Engineer: A tryptophan on a helix of the target, the bacterial response regulator MprA, is surrounded by side chains from this nanobody.

The target sequence is MKILIAEDDWASRNLVQHALRKENHELVVTHDGREAWEAVQADDAPRLLILDWMMPEMDGLDLCRQIRENPELGHRYIIFLTSKSDVDEMIKAFDCGADDFLAKPFDQQELLARVRVGERILNLQRSLAQRVDELEGALSQVKRLQGLIPICSYCHKVRNDEDYWQRVEGYITERSEATFSHAICPECQEKIVKPQIEELRREQLERNAMKDSQSPRGKRQDVPGK

The starting nanobody is EVQVVESGGGLVQPGGSLRLSCAASGFTPGQGIAAIAWYRQAPGNQHERVAIIYSSGSTTYRDSVKGRFTISRDNAKNTGYLQMNSLKSEDTAVYYCATEVWRGPGYVEVDTYWGQGTQVTVSS

Predicted structure:
Amino acid sequence: MKILIAEDDWASRNLVQHALRKENHELVVTHDGREAWEAVQADDAPRLLILDWMMPEMDGLDLCRQIRENPELGHRYIIFLTSKSDVDEMIKAFDCGADDFLAKPFDQQELLARVRVGERILNLQRSLAQRVDELEGALSQVKRLQGLIPICSYCHKVRNDEDYWQRVEGYITERSEATFSHAICPECQEKIVKPQIEELRREQLERNAMKDSQSPRGKRQDVPGK
Amino acid sequence: EVQVVESGGGLVQPGGSLRLSCAASGFTPGQGIAAIAWYRQAPGNQHERVAIIYSSGSTTYRDSVKGRFTISRDNAKNTGYLQMNSLKSEDTAVYYCATEVWRGPGYVEVDTYWGQGTQVTVSS
Repeated sequence: MKILIAEDDWASRNLVQHALRKENHELVVTHDGREAWEAVQADDAPRLLILDWMMPEMDGLDLCRQIRENPELGHRYIIFLTSKSDVDEMIKAFDCGADDFLAKPFDQQELLARVRVGERILNLQRSLAQRVDELEGALSQVKRLQGLIPICSYCHKVRNDEDYWQRVEGYITERSEATFSHAICPECQEKIVKPQIEELRREQLERNAMKDSQSPRGKRQDVPGK
Repeated sequence: EVQVVESGGGLVQPGGSLRLSCAASGFTPGQGIAAIAWYRQAPGNQHERVAIIYSSGSTTYRDSVKGRFTISRDNAKNTGYLQMNSLKSEDTAVYYCATEVWRGPGYVEVDTYWGQGTQVTVSS
């Protein structure tokens, strides 16, 4: 994993560098908050940061705040190195968004253990971000179904996402477990089926009897169509 | 390979001044000096850091030399300087320059290169 070290004390930095190199970590080595801030903004920047609390110019607390105020940088796991800590200083560190701290002088095994925790957290955060992206994509597909669905005024086909018109049954079946059955609704029974039956009956009656409704006098019978 | 050479040592009376130089050379493309430090060792004593200057220009001094010594660097010449004023007999030591160099662009890991030392003697 790529790890940033921001530490101005040569002995402490060499200790950290030596311990992390044994675990095959790639190291970015900086000496103050300005260099660290530049390094964090680079392409392929380190996601795990080991920051000395007290550095010249920009201290670790100011750097931590600046990183947290820039959410575009993504998730960073921040471990503070501190010579001594009273409770008030530790509270300030966590309030700025630090994830862990390590007192100096430190044992190399303790440093490695905290780095392993940081690696685990960064991996979980990446997995969570991927799941959020997948969920947002799925939700966007659902919102397409909940919006206005273009339907043809004549044949009642619906326009799909590729601008092809398809039957509503197919559109719904593709997006659910619903199936369709067929019947005649009461309105269609009255408006379509019954008139067709009556037309057949009338034609039969006209074949058997006189044809009163066909006289030429009835030509003025322009009937408004519906 | 990066090489570090000190110069400017010598014999001086108490209250006198010396200027030490630390010239670094042999860089490969993309290397840069991250820090320059001066260490000293008197006979029978352990090494002690006297001053350090970082690429930012930030400096740190040992308490016993504050106000008397000034560390500086010239990045164009890859050279560090230690101006030593108001020298005292307890400043007598071999002075070593240590140069910390990034292995490549983007603050990639550091290596430290030491000079062979230059003698400073403060005596009447």

Analyst: That is the target's Trp10, numbering each chain sequentially rather than by an antibody scheme. All structures and outcomes here are computed predictions, with nothing measured at the bench.

Engineer: The starting design is our reference, and every swap is on the binder. In CDR3, Tyr107 pairs backbones with the target's Val29, hydrogen-bonds to Glu38, and lies against Thr30, Glu35, Glu38 and Ala39. What does p.Tyr107Arg do?

Analyst: The modelled interface holds level, so tyrosine stays. Arginine keeps the backbone bond and forms a salt bridge with Glu38, but the ring's packing goes, as does some from the binder's Trp102. Gains and losses may cancel.

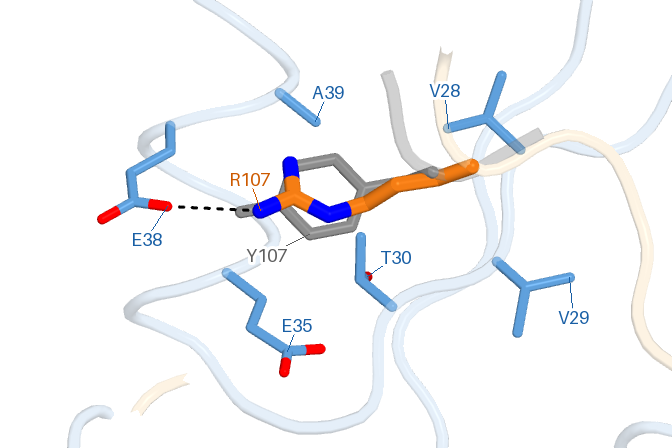
The swap p.Tyr107Arg, with the old side chain gray, the new one orange, and target residues including Val29, Glu35 and Glu38 blue. Each close-up shows one of several predicted models, with close polar atoms joined by dashes; the text follows the consensus of the predictions, so the two can differ.

Engineer: Val110, also in CDR3, rests on the target's Val29 while its backbone bonds to Gln17. How does p.Val110Asn fare?

Analyst: The modelled interface deteriorates sharply. The variant cannot be placed reliably, so its contacts are unknown. A polar amide probably makes a poor partner for hydrophobic Val29.

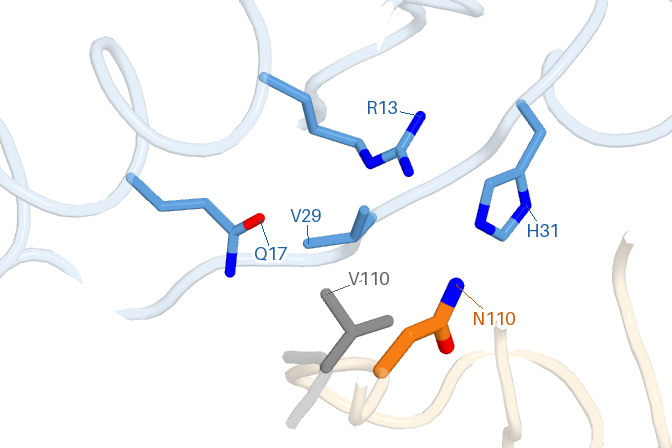
The swap p.Val110Asn beside the target's Arg13, Gln17, Val29 and His31.

Engineer: What about p.Thr99Val, at a CDR3 position that only grazes the target's Trp10?

Analyst: Little changes, and the reference stands. Valine makes no consistent contact with the target, so trading a hydroxyl for a methyl presumably matters little here.

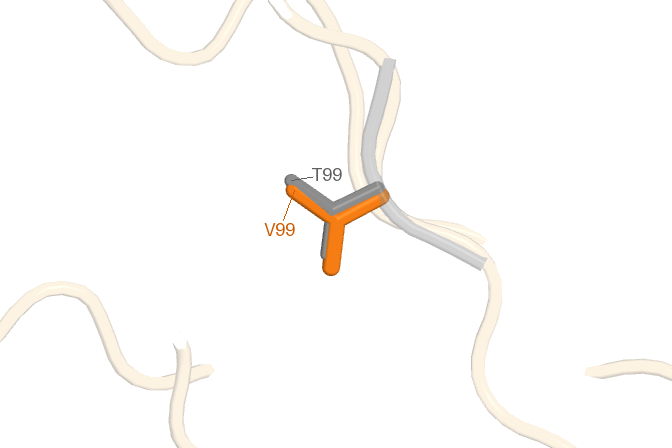
The swap p.Thr99Val, with no target residue near enough to draw.

Engineer: Glu109 in CDR3 forms a salt bridge with the target's Arg21. It also touches Leu27, on a target strand, and pairs with its backbone. What happens with p.Glu109Phe?

Analyst: This round brings a large deterioration, with no dependable model of the complex. Phenylalanine cannot pair charges with Arg21, and its bulk may disturb the backbone pairing.

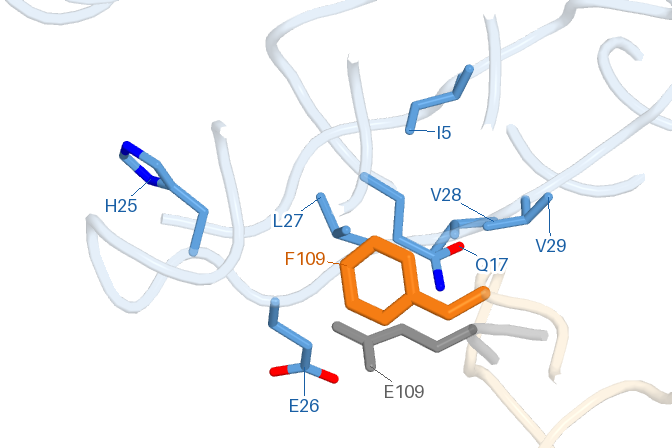
The swap p.Glu109Phe, overlaid on the reference pose, near the target's Gln17, Leu27 and Val29.

Engineer: And p.Glu109Tyr, replacing that same partner of Arg21 and Leu27?

Analyst: Again the modelled interface deteriorates severely, and the binder's placement is uncertain. Adding a hydroxyl to the ring apparently makes up for neither its size nor the missing charge.

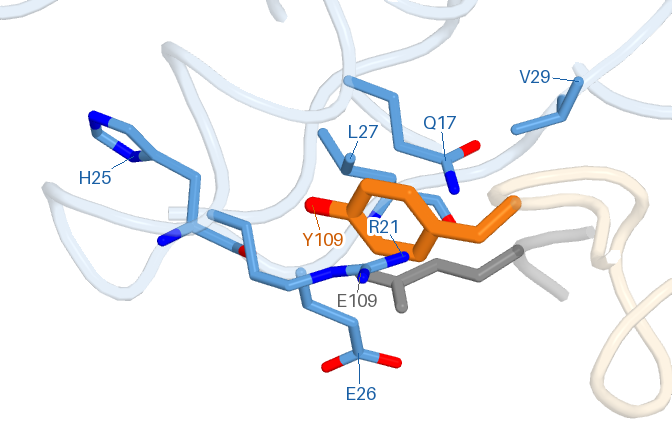
The swap p.Glu109Tyr, overlaid on the reference pose, near the target's Gln17, Arg21 and Leu27.

Engineer: With Glu109 still against Arg21 and Leu27, what comes of p.Glu109Asp?

Analyst: The modelled interface improves, and this variant becomes the reference. Aspartate keeps those contacts and adds a hydrogen bond to the target's Gln17, though the binder's Tyr107 stops packing against Glu38. Being a methylene shorter seems to put the carboxylate within reach of both Gln17 and Arg21, a helical turn apart.

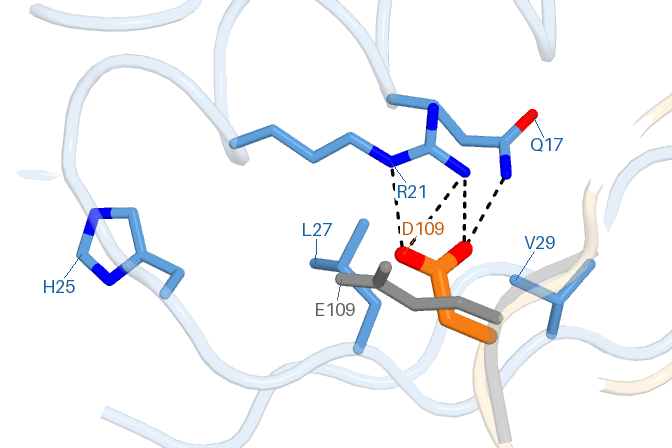
The swap p.Glu109Asp with the target's Gln17, Arg21 and Leu27.

Engineer: Glu100 in CDR3 sits against the target's Trp10 and His31, with a hydrogen bond to His31 and a salt bridge to Arg13. What does p.Glu100Asp give?

Analyst: It improves the modelled interface, so Asp100 joins Asp109 in the reference. The links to Arg13 and His31 survive, while its packing against Trp10 drops out. Binder residues Ala35, Tyr54 and Ser58 gain contacts with the target's His31, Asp8 and Glu57 respectively. Meanwhile Trp102 leaves His31, and Tyr107 loses its backbone bond to Val29. The shorter acid may let CDR1 and CDR2 settle closer.

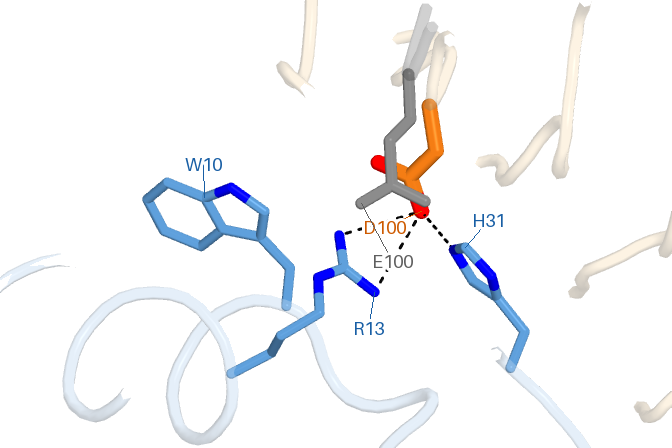
The swap p.Glu100Asp among the target's Trp10, Arg13 and His31.

Engineer: In CDR2, Tyr54 now hydrogen-bonds to the target's Asp8 and leans on Asp8, His31 and Pro56. How does p.Tyr54Ser turn out?

Analyst: The modelled interface improves, and Ser54 is carried forward. Serine gives up the ring's contacts and hydrogen-bonds to the target's Asp32 and Glu35. The binder's Ser55 and Ser56 add backbone bonds to Glu35, and Ser58 meets Asp32, although Thr112 loses a hydrogen bond to Trp10. A small side chain likely lets this loop bring its hydroxyls and backbone amides up to the acidic patch.

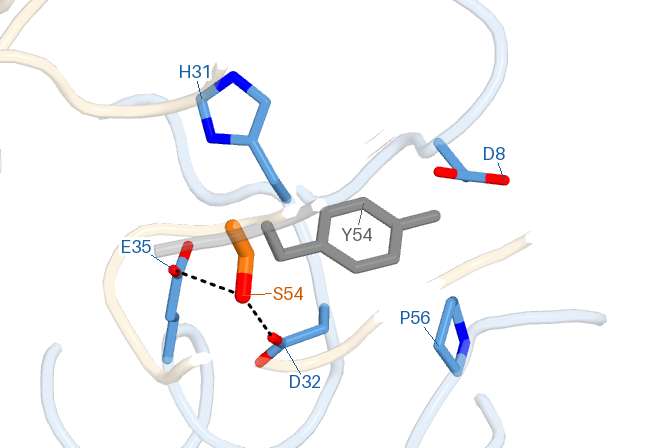
The swap p.Tyr54Ser with the target's Asp8, His31, Asp32, Glu35 and Pro56.

Engineer: Ala98, at the base of CDR3, touches the target's Trp10. What follows from p.Ala98Met?

Analyst: The result is about even, and alanine remains. Methionine also touches Trp10, but its extra length finds no new partner.

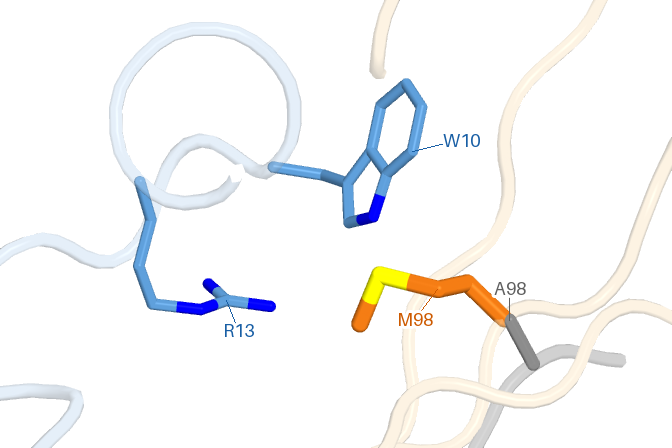
The swap p.Ala98Met next to the target's Trp10 and Arg13.

Engineer: The binder's Asp109 engages the target's Gln17, Arg21 and Leu27. What does p.Asp109Glu do in the current reference?

Analyst: The modelled interface deteriorates greatly, so aspartate stays. Glutamate holds Arg21 and Leu27 but loses Gln17. The binder's Ser56 loses its backbone bond to Glu35, and the pairing with the target's Val29 shifts from Val108 to Tyr107. With charge unchanged, this suggests that side-chain length affects how the whole loop sits.

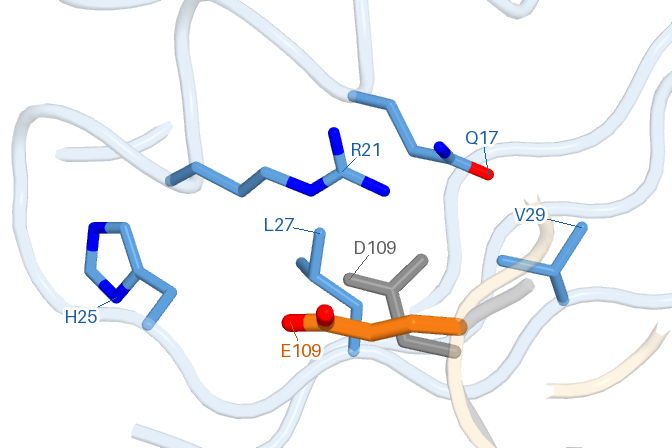
The swap p.Asp109Glu with the target's Gln17, Arg21, Leu27 and Val29.

Engineer: Val108 in CDR3 makes that backbone pairing with the target's Val29. What about p.Val108Ser?

Analyst: The modelled interface is essentially unchanged, and the reference keeps valine. Serine makes the same bond, which fits a position that works mainly through its backbone.

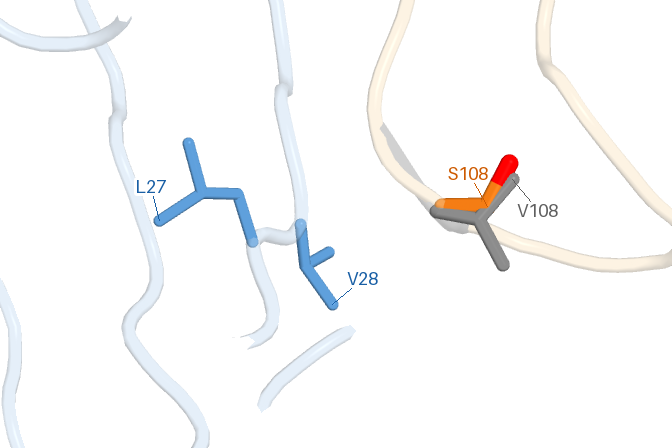
The swap p.Val108Ser alongside the target's Leu27 and Val28.

Engineer: Back at Ala98, against the target's Trp10, how does p.Ala98Leu compare?

Analyst: It comes out much the same and is not kept. Leucine contacts Trp10, while the binder's Ser58 loses a hydrogen bond to Glu57. As with methionine, extra hydrophobic bulk seems tolerated but unrewarded.

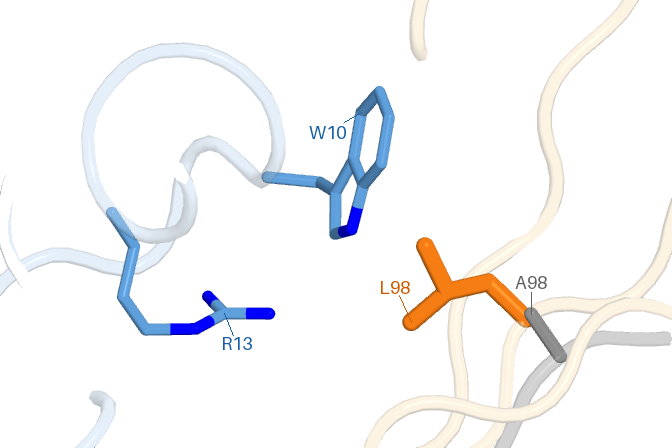
The swap p.Ala98Leu next to the target's Trp10 and Arg13.

Engineer: Thr60 in CDR2 just brushes the target's Asp8 and Pro56. What is the effect of p.Thr60Ser?

Analyst: There is no appreciable shift, so threonine stays. Serine is just as peripheral, suggesting that the methyl group contributes little.

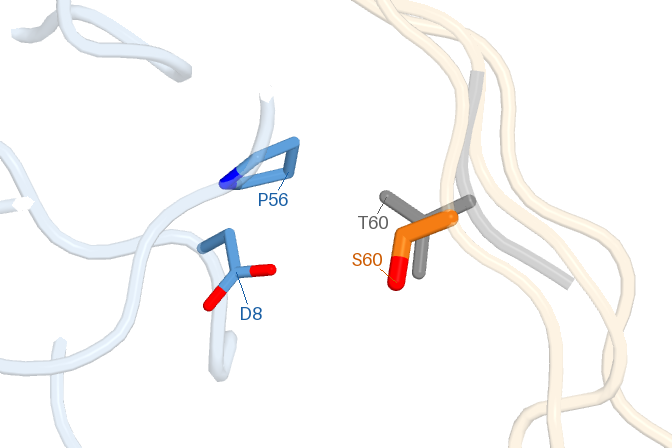
The swap p.Thr60Ser near the target's Asp8 and Pro56.

Engineer: Val110 still rests on the target's Val29, and its backbone now bonds to both Gln17 and Arg21. How does the round with p.Val110Phe go?

Analyst: The modelled interface deteriorates, and valine is retained. Phenylalanine keeps those contacts and also reaches the target's Arg13 and His31, with further packing gained elsewhere. The contacts alone don't explain the decline. Taken with asparagine, it suggests a preference for something both nonpolar and compact.

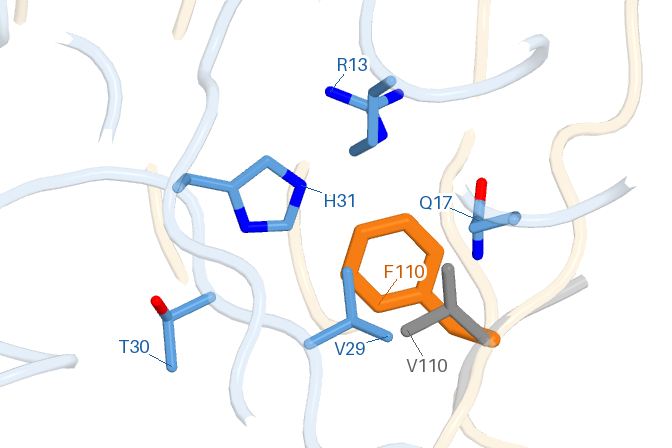
The swap p.Val110Phe among the target's Arg13, Gln17, Val29 and His31.

Engineer: Which design ranks highest overall?

Analyst: The one combining p.Tyr54Ser, p.Glu100Asp and p.Glu109Asp. Its interface is predicted with confidence and ranks far above that of the start.

Its sequence is EVQVVESGGGLVQPGGSLRLSCAASGFTPGQGIAAIAWYRQAPGNQHERVAIISSSGSTTYRDSVKGRFTISRDNAKNTGYLQMNSLKSEDTAVYYCATDVWRGPGYVDVDTYWGQGTQVTVSS

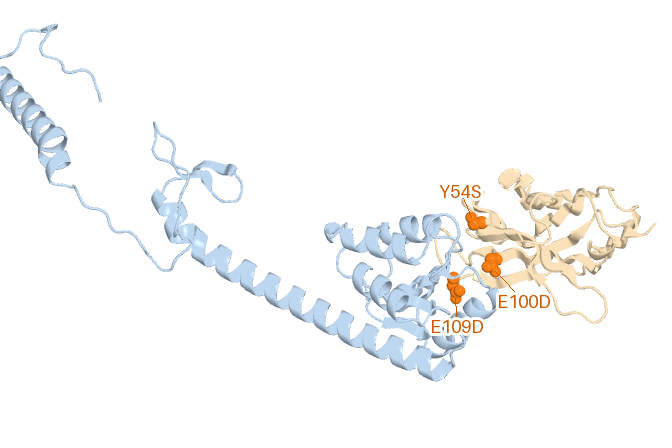
The whole final complex, with the target pale blue, the binder pale orange, and side chains that differ from the start as orange spheres.

Engineer: So what does this target want from a binder?

Analyst: The predictions favor short acids at binder positions 100 and 109, the first facing the target's Arg13 and His31, the second its Gln17 and Arg21. They favor a small hydrogen-bond donor at 54, in a serine-rich loop facing Asp32 and Glu35, and a compact hydrophobic side chain at 110 against Val29.

The target's Trp10 is enclosed by binder residues including Ala37, Tyr39, Ile52, Ala98 and Thr112, and alanine is enough at 98. The backbone at 108 and 109 pairs with the target strand at Val29 and Leu27. Positions 60, 99, 107 and 108 tolerate the swaps tried. The predictions argue against aromatic rings or the longer acid at 109, and against asparagine or phenylalanine at 110.